Interviewer: What is the target?

Designer: It is 2-amino-4-hydroxy-6-hydroxymethyldihydropteridine pyrophosphokinase, a folate biosynthesis enzyme, from Endozoicomonas. The site lies near the sequence's C-terminal end and takes in helix, loops and strands.

Interviewer: The target sequence is: MTRYFVGIGSNEKAVQNCAAMIRAVCSTFQSVCVSSVVRTPACGVDAPNYLNAVVSFEASLSLSELHRWCKALEKQLGRTRNRKGVCEADLDILEPGQVSEAFFQPLILQVQAFLEGTVSTVNLETVALQLDEQMRVGDAPCYFSQN

The starting design, a 94-residue minibinder, is: MKKKKEEVSLSDDKFIIIVENPDKNEILTFEIEKNGGNIILKIYDKDGPLMRYIFSNKDELIEFLRRFLEKRGVKIEIDGDKLTIKIERLKKKR

What do the answers rest on?

Designer: Every structure is computed, and every effect comes from comparing predicted interfaces, so nothing here is measured. The starting design has no reliable placement on the target.

Interviewer: What does the first trial, P49→L + F68→N, do?

Designer: Predicted affinity is essentially unchanged, and neither edit stays. A binder loop loses a rigid proline and the first helix trades an aromatic ring for an amide, but the binder still finds no settled position.

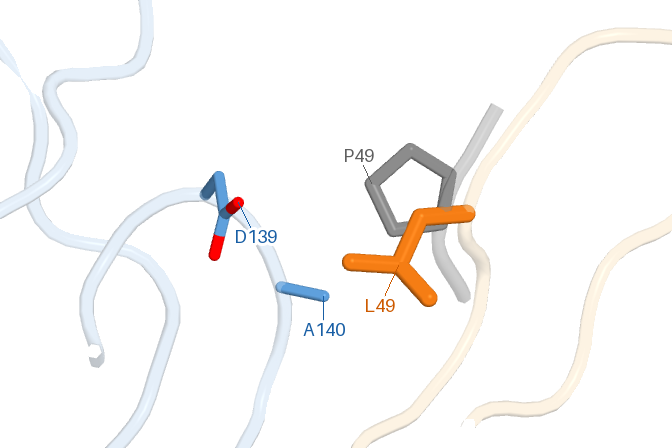
P49→L near target D139 and A140, with the old side chain gray, the new one orange and target residues blue. In every panel, a dashed line is a polar contact in that particular model; only those that persist from model to model count as bonds in the text.

Interviewer: And E60→Y + F68→Y?

Designer: Predicted binding is weaker than for the start. Both tyrosines sit in the binder's first helix, but without a trustworthy pose, contacts cannot explain the loss.

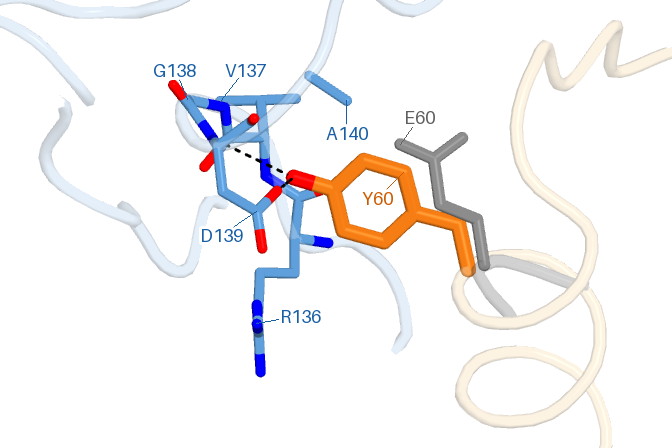
E60→Y beside target R136 through A140, with the old binder laid onto the new pose.

Interviewer: What about I54→L + E60→Q?

Designer: This variant is less likely to bind, by the model, and is dropped. It reshapes a side chain in the fifth strand and removes a helix charge, with the docking still uncertain.

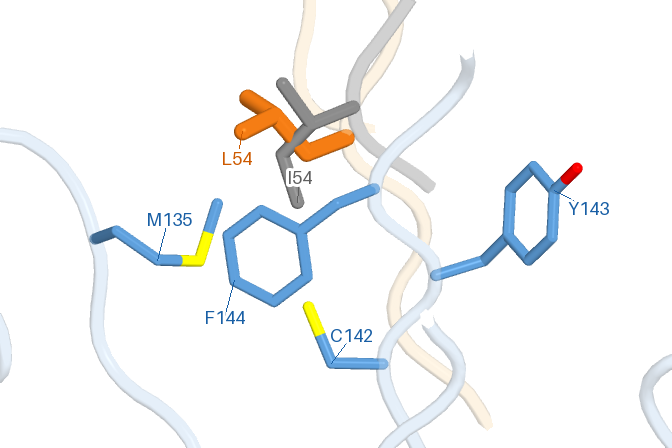
I54→L with target M135, C142, Y143 and F144.

Interviewer: How does M51→L fare?

Designer: Predicted affinity is lower. A branched side chain replaces a flexible one in the fifth strand, but no dependable interface shows why that hurts. The start remains the best design so far.

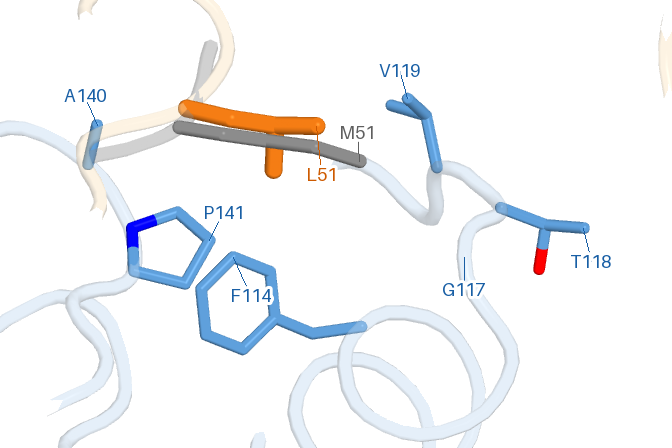
M51→L with target F114, V119 and P141 among its neighbors.

Interviewer: What happens with N38→R + I54→F?

Designer: Predicted binding is stronger, and both edits are carried forward. A well-defined pose appears. Binder R38, in the fourth strand, forms a salt bridge with target D132 and rests against M135. Binder F54 lies against target M135, C142 and F144, while its backbone hydrogen-bonds with Y143 and S145, pairing the strands. The ring plausibly covers this hydrophobic patch better than isoleucine or leucine, though the edits' contributions cannot be separated.

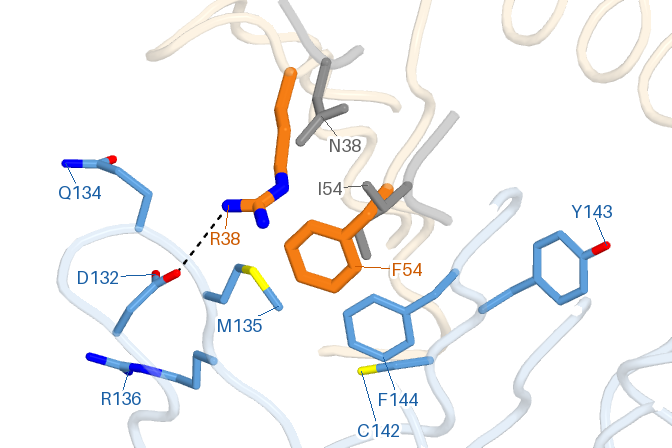
N38→R + I54→F with target D132, M135, C142 and F144.

Interviewer: Then L50→P?

Designer: It is predicted to bind much more tightly and becomes the best design so far. The leucine only grazes target V119, A140 and P141, and the proline only grazes the last two. The gains are nearby: binder D45 meets target V119, P49 meets A140, and M51 meets P141, although R52 loses touch with C142. Proline restricts the backbone, so it probably shapes the loop to present its neighbors.

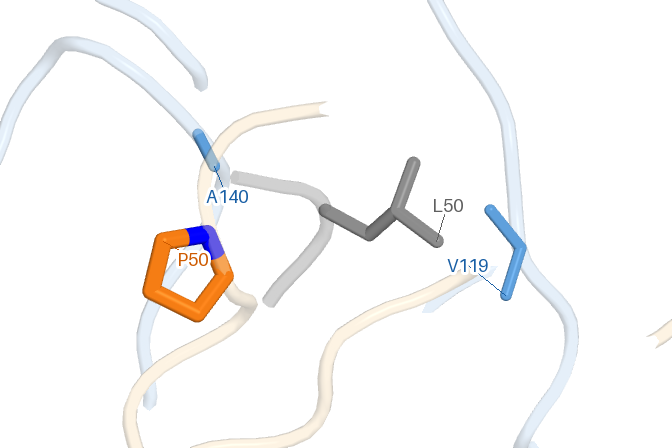
L50→P with target V119 and A140.

Interviewer: What comes of P49→K + Y53→F?

Designer: Predicted affinity is far lower, so the pair is discarded. Binder P49 had rested on target D139 and A140, and Y53 on F114 and Y143; now the pose is unreliable. Lysine may loosen the loop, but the lost tyrosine hydroxyl could also matter.

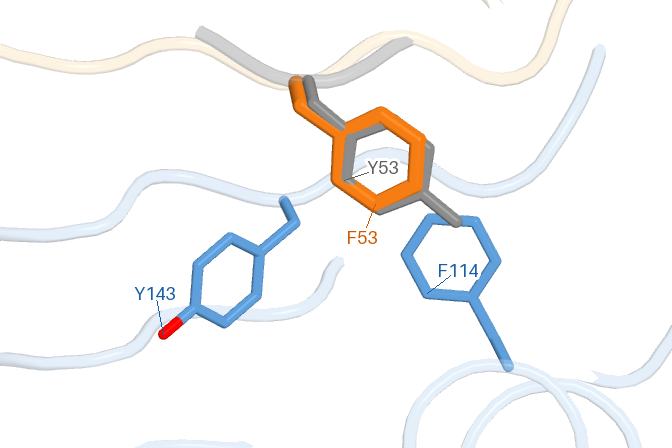
Y53→F with target F114 and Y143.

Interviewer: And R52→L + F68→Y?

Designer: The variant is predicted to bind much more weakly and is set aside. Binder R52 had formed a salt bridge with target D139, lain against the like-charged R136, and made backbone hydrogen bonds with P141 and Y143. Binder F68 had touched target G117. With no clear pose left, either the lost arginine or the added hydroxyl could be responsible.

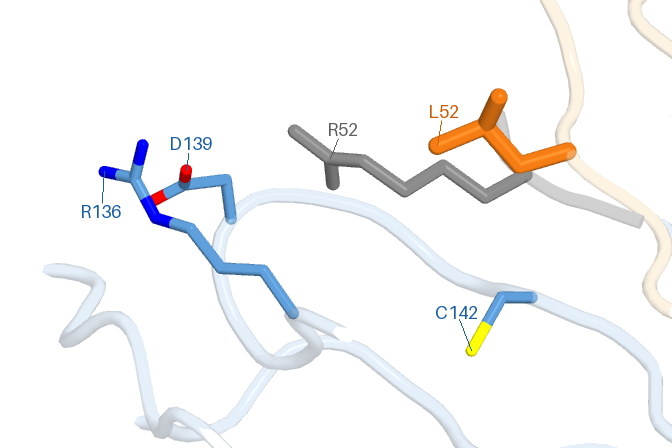
R52→L with target R136, D139 and C142.

Interviewer: How about M51→A + Y53→A?

Designer: Together they are expected to enhance affinity, and both stay. Binder A51 keeps methionine's contacts with target F114, V119 and P141, while A53 keeps Y143 but gives up F114. Binder I43 now reaches target F114 and V119, and E60 touches S145, though F54 loses its C142 contact and a hydrogen bond to S145. Smaller side chains on this strand may let the surrounding binder settle closer.

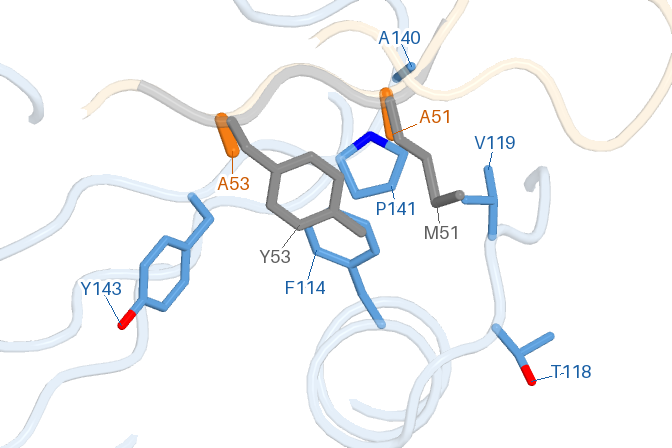
M51→A + Y53→A with target F114, V119, P141 and Y143.

Interviewer: What does D45→I do?

Designer: Predicted binding holds steady, and aspartate stays. Both side chains lie against target V119 from a binder loop, so extra hydrophobicity apparently adds little here.

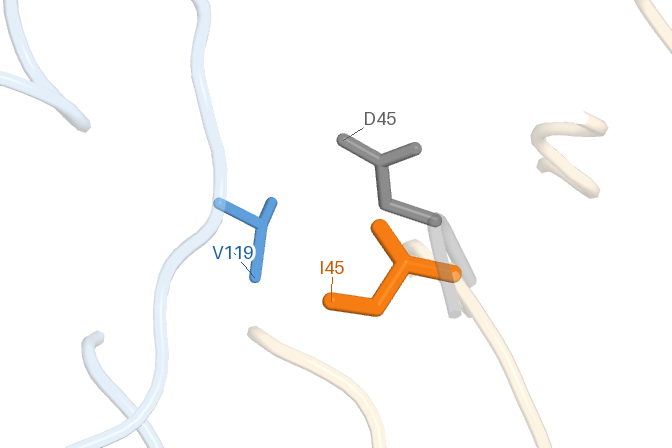
D45→I with target V119.

Interviewer: And F64→I?

Designer: Predicted affinity is higher, making this the best design so far. Both residues reach target Y143 from the binder's helix. With isoleucine, binder R67 hydrogen-bonds to the target's L115 backbone and touches E116, and F54 regains C142, while K71 loses its salt bridge with E116. The smaller side chain may let the helix seat better.

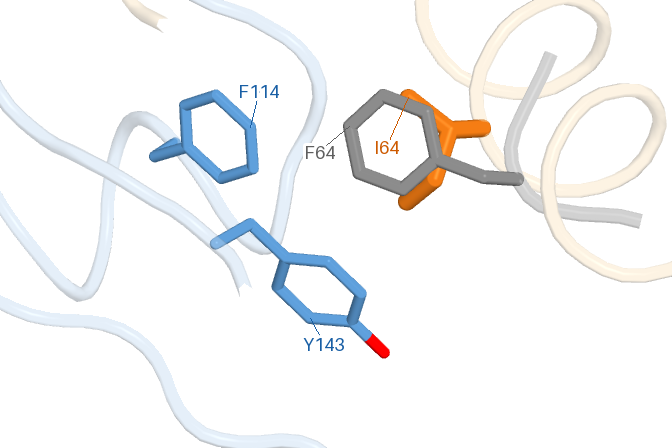
F64→I with target F114 and Y143.

Interviewer: What about F55→E + R67→Y?

Designer: This pair is much less likely to bind, by the model, and is not kept. Binder F55 had lain against target Y143, and R67 along L115, E116 and G117; the variant has no dependable pose. Putting a charge in place of a packed ring is a plausible cause, but the tyrosine may contribute.

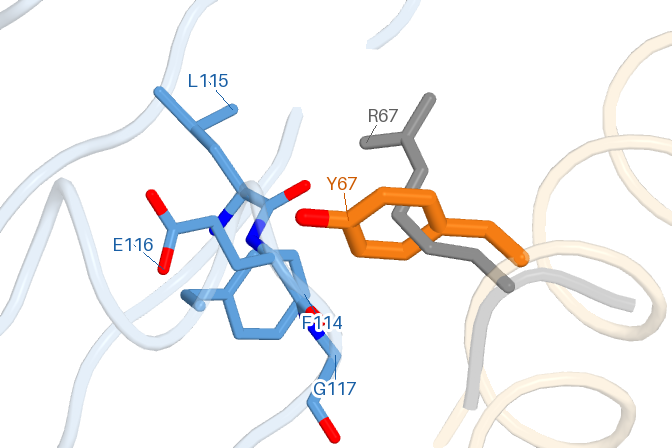
R67→Y beside target F114 through G117, with the variant laid onto the earlier design's pose.

Interviewer: How does N35→V + R67→I compare?

Designer: Predicted affinity barely moves, so neither is adopted. In the third strand, binder V35 swaps a hydrogen bond to target Q134 for packing against it. Binder I67 keeps target E116 but loses G117 and the L115 hydrogen bond, which suggests arginine is not essential there.

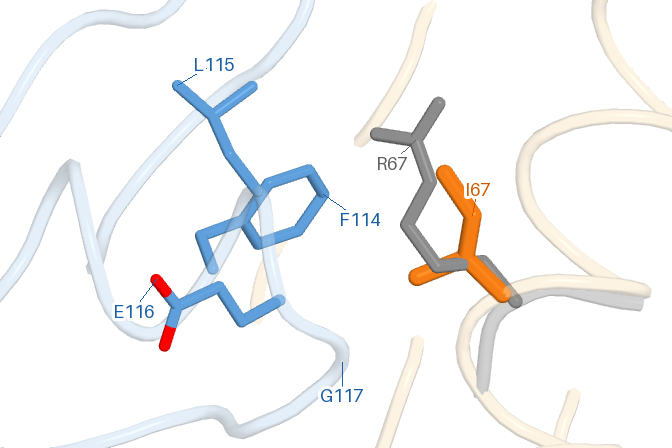
R67→I with target F114, L115, E116 and G117.

Interviewer: And N25→K + N35→V?

Designer: Predicted binding is comparable, and the best design so far stands. Binder position 25 makes no lasting target contact with either residue, and V35 again leans on target Q134.

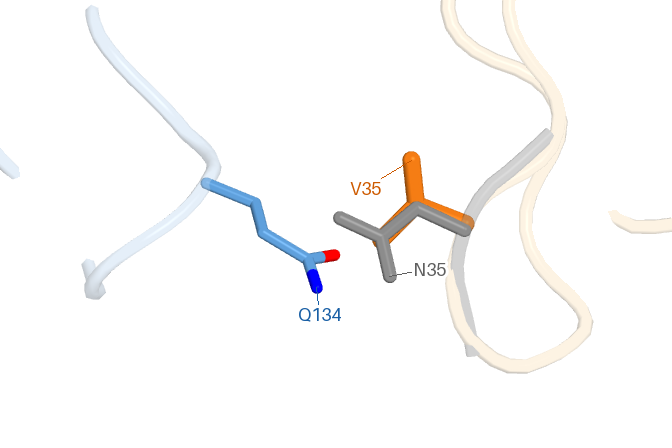
N35→V with target Q134.

Interviewer: What does E60→D bring?

Designer: It is expected to leave affinity much as it is, and glutamate stays. Both acids touch and hydrogen-bond to target S145. Binder S56 gains a backbone hydrogen bond with S145 while D45 loses one to V119, perhaps an even trade.

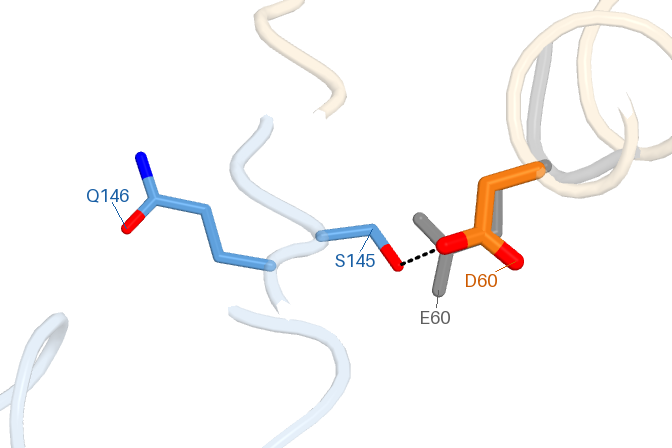
E60→D with target S145 and Q146.

Interviewer: What happens with R38→Q + R52→F?

Designer: Predicted affinity is about level, and the arginines stay. Binder Q38 loses the D132 salt bridge and Q134 hydrogen bond, merely brushing target M135. Binder F52 loses the D139 salt bridge and the contact with positively charged R136, but keeps its backbone bonds to P141 and Y143. Strand pairing seems to matter more than these charges, though relief of repulsion may offset some loss.

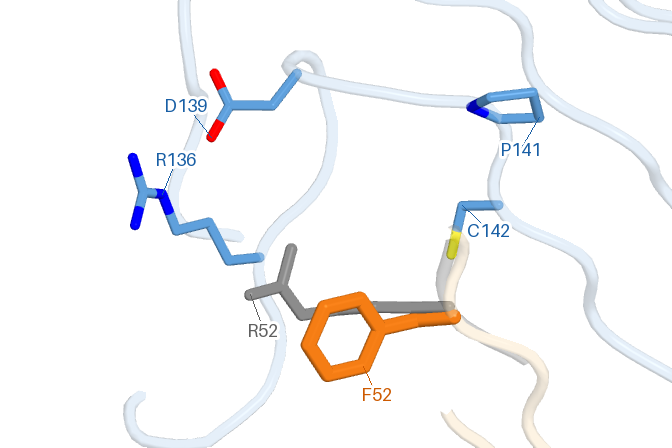
R52→F with target R136, D139, P141 and C142.

Interviewer: And K5→I + N35→V?

Designer: The model predicts no real change in binding, so neither is kept. Binder position 5, in the first strand, has no consistent target contact either way, and V35 again replaces the Q134 hydrogen bond with packing.

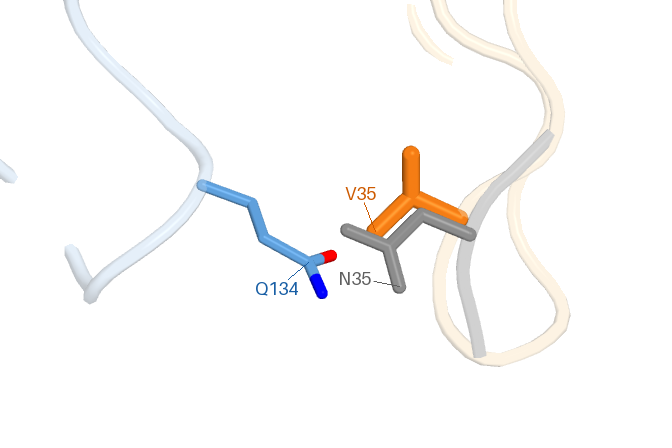
N35→V with target Q134.

Interviewer: Which design is best overall?

Designer: The one carrying N38→R + L50→P + M51→A + Y53→A + I54→F + F64→I. It has a confidently modelled interface and is predicted to bind far more tightly than the start.

Its sequence is: MKKKKEEVSLSDDKFIIIVENPDKNEILTFEIEKNGGRIILKIYDKDGPPARAFFSNKDELIEILRRFLEKRGVKIEIDGDKLTIKIERLKKKR

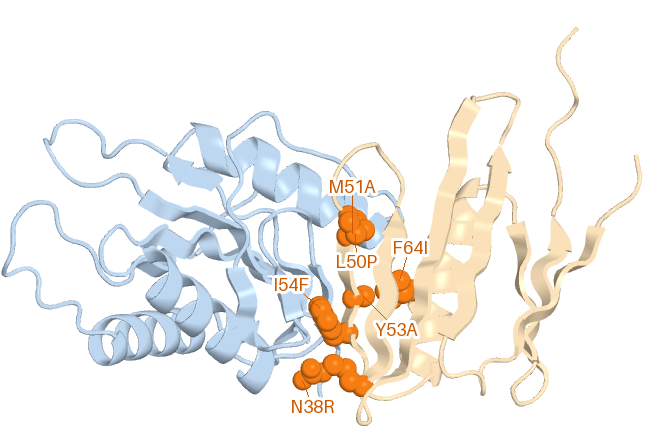
The final complex, with the target pale blue, the binder pale orange and side chains that differ from the start as orange spheres.

Interviewer: What does this target want from a binder?

Designer: The predictions favor a strand that pairs, through binder positions 52 and 54, with the target backbone at P141, Y143 and S145. They favor phenylalanine at 54 over target M135, C142 and F144, small side chains at 51 and 53, and proline at 50 in the preceding loop. Binder I43, A51 and F68 cover target F114 and V119, while A53, F55 and I64 surround Y143, with isoleucine preferred to phenylalanine at 64. Positions 35, 45 and 60 tolerate the substitutions tried, and the two arginine salt bridges appear dispensable.

The combinations to avoid are P49→K + Y53→F, R52→L + F68→Y and F55→E + R67→Y. No single edit among them is isolated, so the cautious reading of the predictions is to keep the loop prolines, the strand pairing and the rings at 55 and 68.